# Mutating a minibinder against a multi-ubiquitin domain-containing protein

The starting design is a 94-residue minibinder that lays helices 4 and 5 across the strands and adjoining loops of its target, a multi-ubiquitin domain-containing protein from Actinomycetes. Nothing here has been tested in an assay: all structures and effects on binding are model predictions.

Target sequence (possibly a single domain): MTAATQEQSKQKDKQFEVAINGTEMSLDHDVLTYEELGQLAHPGHDPEARFTVTYRNADPSRGGQLNGTLIAGEKVTVKKKGTTFDVRLTTRS

Starting design: SDMEALEDAADEVDKVVEKTPDVKEVIQAAWDAFKPFVPGSVKGEYEEALKKGTIEALQDFLFSMALEFKSPSQQRFMANFALAAVDQLRAKNS

A model of the two together, with the target as the first chain:
């Protein structure tokens, strides 16, 4: 006789699905900073690393842009699903 | 003004982007237009981008140049320009 199986509710409140350099991630917040994106894409980066951050299909409803770039000190609001980021280490000259 | 000169340089590159899908031609135009605003060491980045000739190389080159501008407003302008130029070329090459 098998024990009764109980279905559990999935928790998806405040889950934001983004892709960073083609890798899907689930986040618990919808405002991402340049610094956080650098850390997510390149964990263990040099403290002086600089990034090129571009985004697509973000949430423009609070004054931001649908597609754009971030420089240091900037942030972007993402949608529940479909926002994508390209986060590259910037070549120094 | 300083921004007016930069906007004029970007307009010259925009003319090239509108006329051609050739990524190397755009890389050359960007270097010719923006080299007065950046250190001479950026020429190495230009030469590597020109050798690769890909849209990704153009993107890397334009963003590396943007970081060499002193003022935040110039950096923001260059970052926006770089994204727009890359998007236009991707549309032409897809």
């Amino acid at each position: 006789m098998t024990a009764a199986t109980q279905e559990q509710s999935k928790q998806k409140d405040k889950q934001f699905e983004v892709a960073i350099n083609g890798t899907e991630m689930s986040l618990d917040h919808d405002v991402l900073t340049y610094e956080e994106l650098g850390q997510l894409a390149h964990p263990g980066h040099d403290p002086e690393a600089r990034f090129t951050v571009t985004y697509r299909n973000a949430d423009p409803s609070r004054g931001g842009q649908l597609n754009g770039t971030l420089i240091a000190g900037e942030k972007v609001t993402v949608k529940k699903k479909g926002t994508t980021f390209d986060v590259r280490l910037t070549t120094r000259s | 003004s300083d921004m007016e000169a930069l906007e004029d340089a970007a307009d010259e590159v925009d003319k090239v982007v509108e006329k051609t899908p050739d990524v190397k031609e755009v890389i050359q135009a960007a270097w010719d237009a923006f080299k007065p605003f950046v250190p001479g060491s950026v020429k190495g980045e230009y030469e590597e981008a020109l050798k690769k000739g890909t849209i990704e190389a153009l993107q890397d080159f334009l963003f590396s140049m943007a970081l060499e501008f002193k003022s935040p407003s110039q950096q923001r302008f260059m970052a926006n320009f770089a994204l727009a130029a890359v998007d236009q070329l991707r549309a032409k090459n897809s």

On binder helix 4, Q59 hydrogen-bonds to target D86, D60 forms a salt bridge with target R88, F63 rests on target T52, T54 and T69, and L67 lies against target R50 and T90. On helix 5, R76, A79 and L83 gather around target T69, with R76 also pairing with target E74. Binder D87 pairs with target R56, which also has the like charge of binder R90 nearby. This design is the current lead until a candidate surpasses it.

## 1. Position 59

Mutating Q to Y at position 59 gives a poorer predicted binder. The glutamine hydrogen-bonds to target D86, and a bulky ring may be unable to take its place. The candidate has no reliable modelled pose to confirm this.

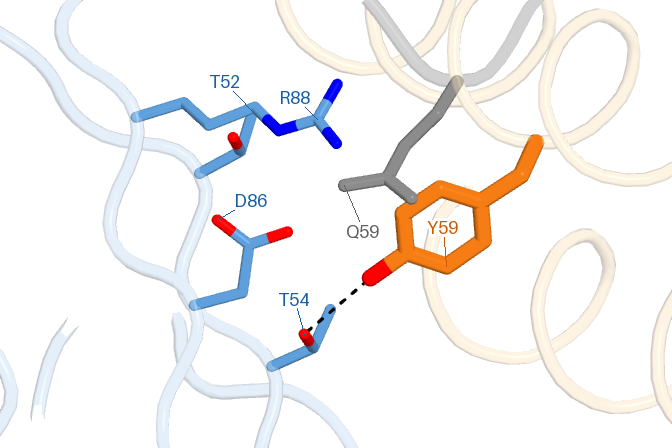
Q to Y at position 59, with the old side chain in gray, the new in orange, and target T52, T54, D86 and R88 in blue. Dashes in these pictures mark polar contacts in a single prediction; the text follows the consensus of the predictions, so the two can differ.

## 2. Positions 63 and 83

Together, F to Q at position 63 and L to S at position 83 are expected to reduce affinity. Both original side chains cover target threonines, whose methyl groups offer nonpolar surface. Polar replacements probably cover it less well, but the pose is uncertain and neither mutation can be blamed alone.

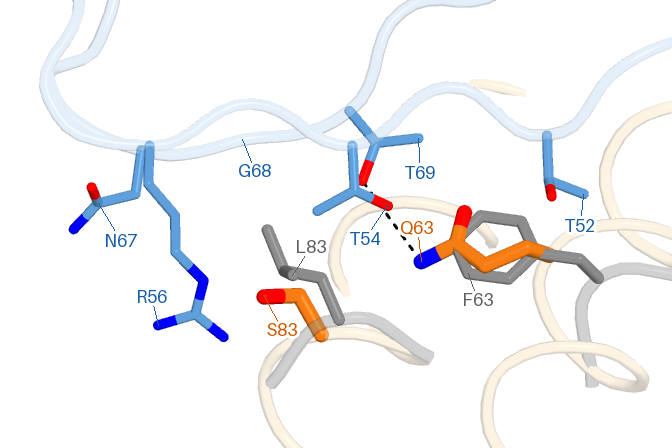
F to Q at position 63 and L to S at position 83, with target T52, T54, G68 and T69.

## 3. Position 67

With L to D at position 67, predicted affinity decreases. The leucine lies against target R50 and T90 and makes a backbone hydrogen bond to that arginine. Aspartate might seem a natural partner for R50, yet no dependable pose emerges. Lost nonpolar contact may matter in this background.

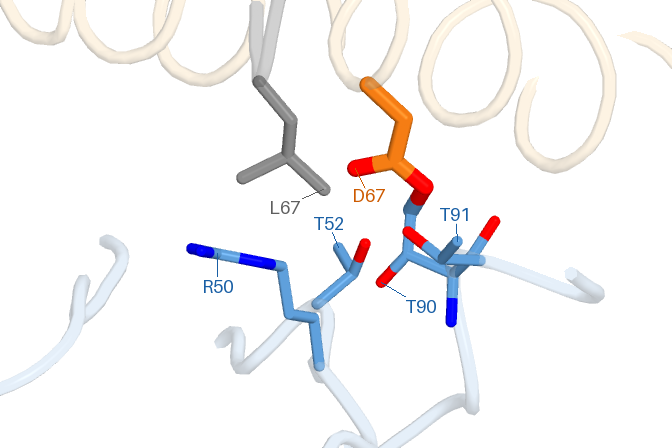
L to D at position 67, with target R50, T52, T90 and T91.

## 4. Position 83

L to K at position 83 brings a predicted loss. The leucine covers target T54, G68 and T69. Lysine would put a charge on that patch, near the positive target R56, which is a plausible cost, although the candidate cannot be placed with confidence.

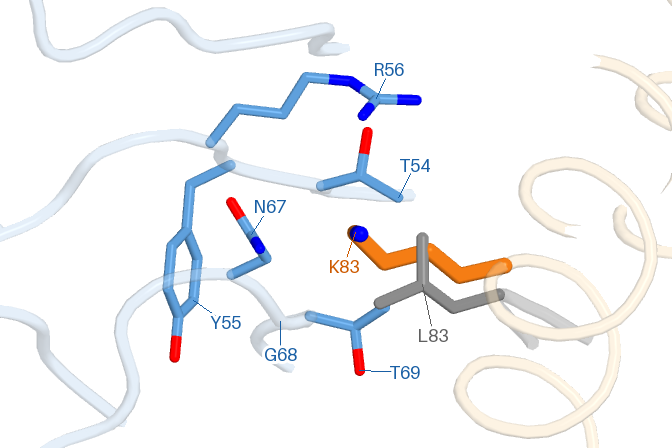
L to K at position 83, with target T54, R56, G68 and T69.

## 5. Position 86

Mutating V to S at position 86 gives a better predicted binder, which becomes the current lead. Neither residue touches the target consistently, and binder Q59 loses its hydrogen bond to target D86. The contacts do not explain this gain.

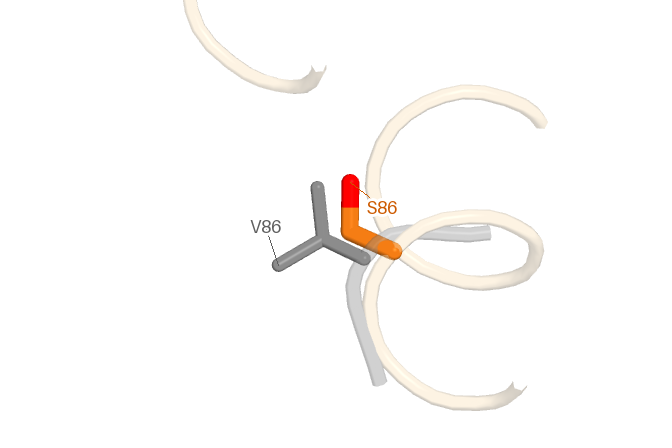
V to S at position 86, with no target residue close enough to draw.

## 6. Positions 76 and 83

Combining R to K at position 76 with L to V at position 83 produces a large predicted loss. In the current lead, R76 hydrogen-bonds to target T69 and pairs with target E74, while L83 covers target G68 and T69. Both mutations preserve chemical character but shorten the reach. The candidate has no reliable pose, and their effects cannot be separated here.

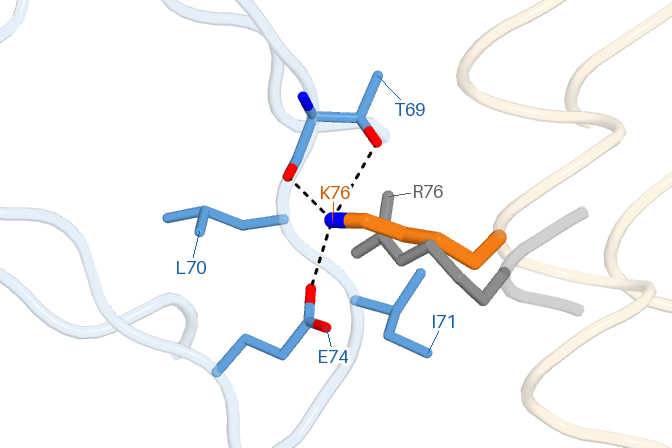
R to K at position 76, with target T69, L70, I71 and E74.

## 7. Position 79

A to G at position 79 is expected to reduce affinity sharply. The alanine only grazes target T69 and I71, so lost contact seems an incomplete explanation. Glycine's flexibility may also unsettle helix 5, though the model finds no convincing pose in which to check.

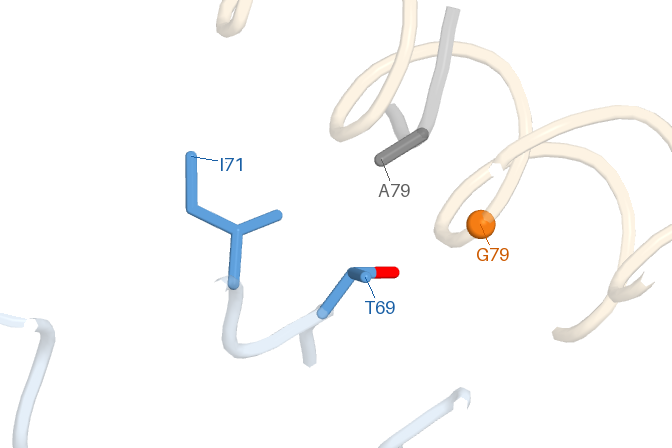
A to G at position 79, with target T69 and I71.

## 8. Positions 67 and 81

Combining L to D at position 67 with F to L at position 81 produces a large predicted gain, and both mutations join the current lead. Binder D67 stays against target R50 and now forms a salt bridge with it. Position 81 has no lasting target contact before or after.

Contacts change along helix 4 too. Binder E56 now leans on target R88, Q59 hydrogen-bonds to that arginine, and D60 hydrogen-bonds to target T52, while F63 leaves target T54.

The same aspartate is a predicted loss in candidate 3, so its value appears to depend on context. Binder L81, the inherited S86, or both may let the helices settle differently, but no single mutation can claim the gain.

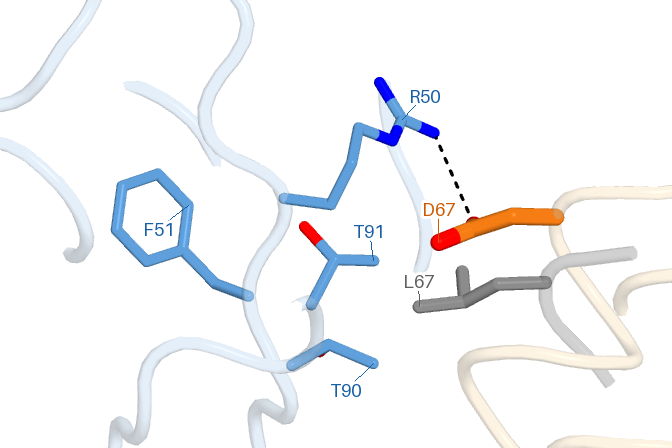
L to D at position 67, with target R50, F51, T90 and T91.

## 9. Position 76

With R to K at position 76 alone, predicted affinity increases, making this candidate the current lead. Lysine keeps the hydrogen bonds to the backbone and side chain of target T69 and the salt bridge to target E74, and it adds packing against target I71 and E74. Nearby, binder A79 settles onto target T69, N80 hydrogen-bonds to it, and L83 regains target T54.

The slimmer side chain may let helix 5 sit more snugly. This casts suspicion on the valine in candidate 6, although the background has also changed since then.

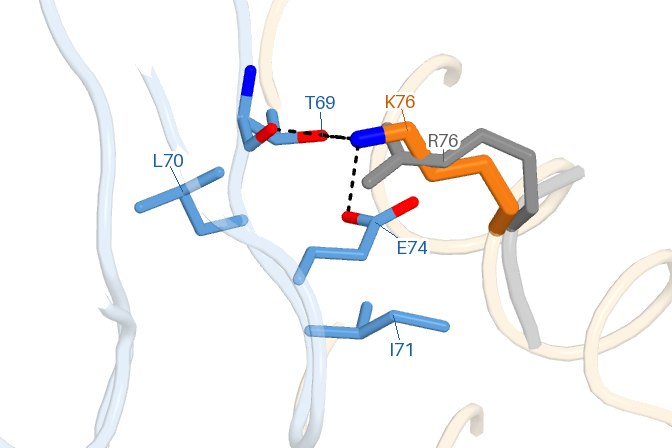
R to K at position 76, with target T69, L70, I71 and E74.

## 10. Positions 76 and 80

K to Y at position 76 plus N to T at position 80 makes a far poorer predicted binder. Both original residues hydrogen-bond to target T69. Tyrosine cannot replace the salt bridge to target E74, and threonine may fall short of the asparagine's partner. Either could contribute, and the pose is uncertain.

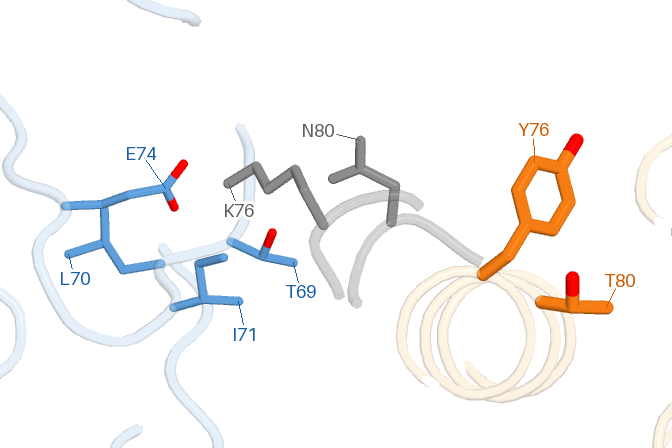
K to Y at position 76 and N to T at position 80, overlaid on the earlier pose with target T69, I71 and E74.

## 11. Position 56

E to D at position 56 leaves predicted affinity about the same. The shorter acid still rests against target R88 and adds a salt bridge to it. That pairing may add little because binder D60 already offers the arginine a negative charge. The current lead keeps E56.

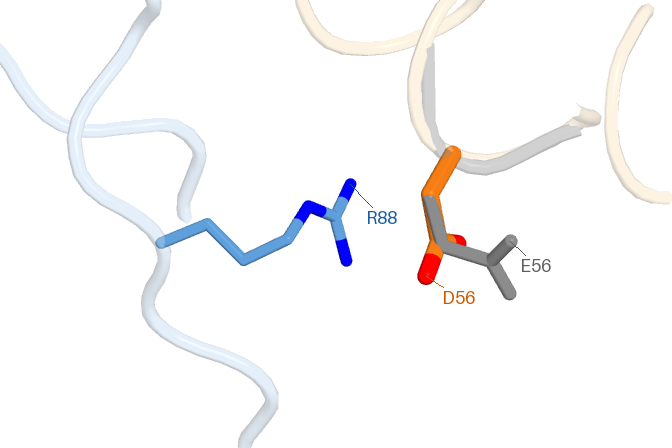
E to D at position 56, with target R88.

## 12. Positions 56 and 63

Pairing E to Y at position 56 with F to Y at position 63 is expected to reduce affinity greatly. Position 56 loses its contact with target R88, and binder Q59 loses its hydrogen bond there. Binder Y63 keeps target T52 but trades target T69 for T54 and R88, hydrogen-bonding to T54. The new contacts apparently fail to make up for the old, though each mutation's share is unknown.

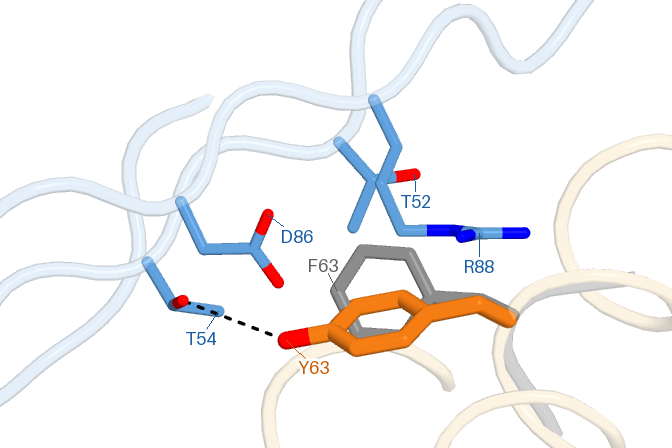
F to Y at position 63, with the old binder overlaid on the new pose beside target T52, T54, D86 and R88.

## 13. Position 63

After F to L at position 63, predicted affinity decreases steeply. The phenylalanine spans target T52 and T69, whereas the leucine candidate finds no trustworthy pose. Hydrophobicity alone seems insufficient, which suggests that the ring's size and flat shape matter.

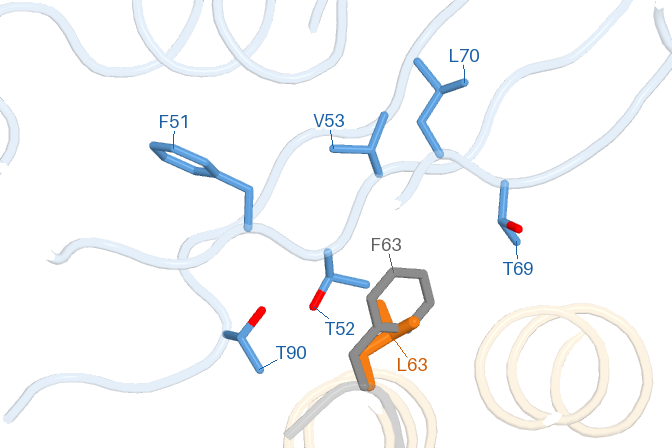
F to L at position 63, overlaid on the earlier pose with target T52, V53, T69 and L70.

## 14. Position 63

F to S at position 63 yields a much poorer predicted binder. Serine only brushes target T52. Binder Q59 gains a hydrogen bond to target T54, but K76 loses its bond to the side chain of target T69, and A79 no longer rests on that threonine. The ring may therefore support the neighbouring helix's contacts as well as making its own.

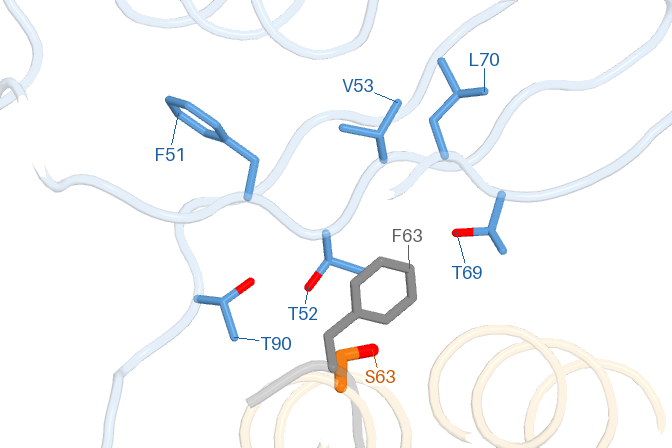
F to S at position 63, with target T52, V53, T69 and L70.

## 15. Position 60

Mutating D to Q at position 60 carries a large predicted loss. The aspartate hydrogen-bonds to target T52 and forms a salt bridge with target R88, while neutral glutamine merely skims target R88 and L89. Binder E56 and Q59 also lose hold of the arginine, although F63 regains target T54. The short acid appears to organize this polar network.

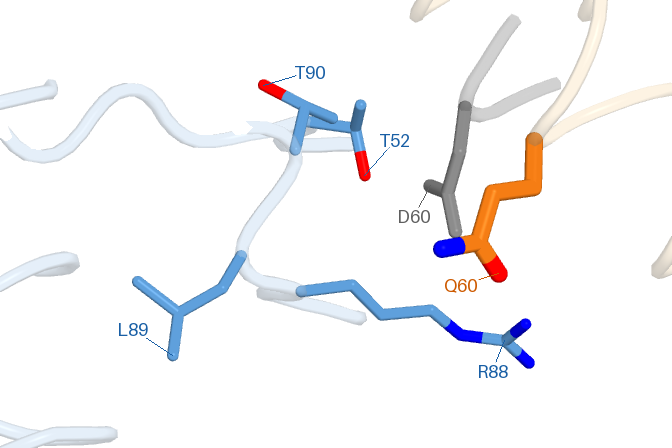
D to Q at position 60, with target T52, R88, L89 and T90.

## 16. Position 64

With S to T at position 64, predicted affinity is essentially unchanged, and the current lead stands. Serine makes only glancing contact with target T90 and T91, and threonine with T90 alone, so the added methyl group probably has little to engage.

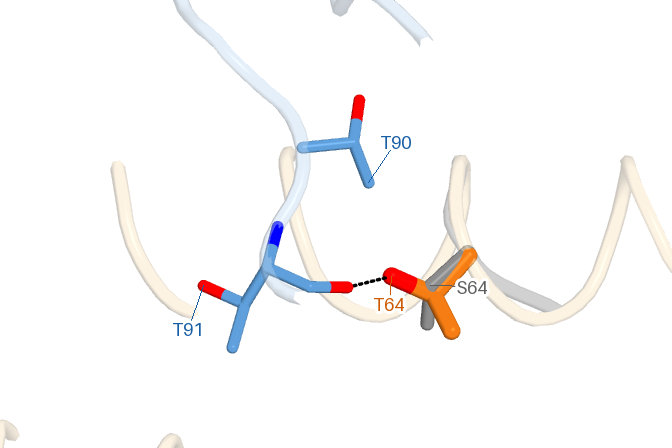
S to T at position 64, with target T90 and T91.

## The final design

Candidate 9 is the best overall, a far better predicted binder than the starting design, with a confidently modelled interface. It carries L to D at position 67, R to K at position 76, F to L at position 81 and V to S at position 86.

Final sequence: SDMEALEDAADEVDKVVEKTPDVKEVIQAAWDAFKPFVPGSVKGEYEEALKKGTIEALQDFLFSMADEFKSPSQQKFMANLALAASDQLRAKNS

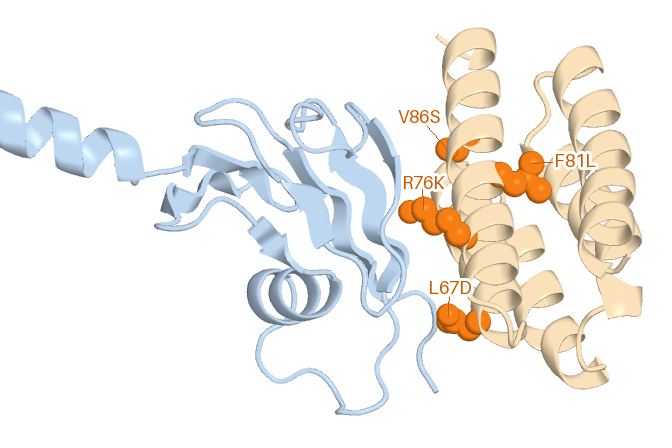
The final complex, with the target in pale blue, the binder in pale orange, and side chains that differ from the start as orange spheres.

## What this target wants from a binder

The predictions favor nonpolar cover over the target's central threonines, T52, T54 and T69. The binder supplies it with phenylalanine at 63, alanine at 79 and leucine at 83.

Around that patch, they favor complementary charges and hydrogen bonds. Binder D60, supported by E56 and Q59, holds target R88, and either acid serves at 56. Lysine is preferred to arginine at 76, where it engages target E74 and joins binder N80 in bonding to target T69. Aspartate at 67 pairs with target R50, but is favored only in the designs that also carry L81 and S86, neither of which contacts the target steadily. Binder D87 pairs with target R56, though no candidate tests its importance.

The predictions argue against smaller side chains at 63, glycine at 79, lysine at 83, tyrosine at 59 and neutral glutamine at 60. Tyrosine at 56, 63 or 76, threonine at 80, and serine or valine at 83 also look risky, although each appears only alongside a second mutation.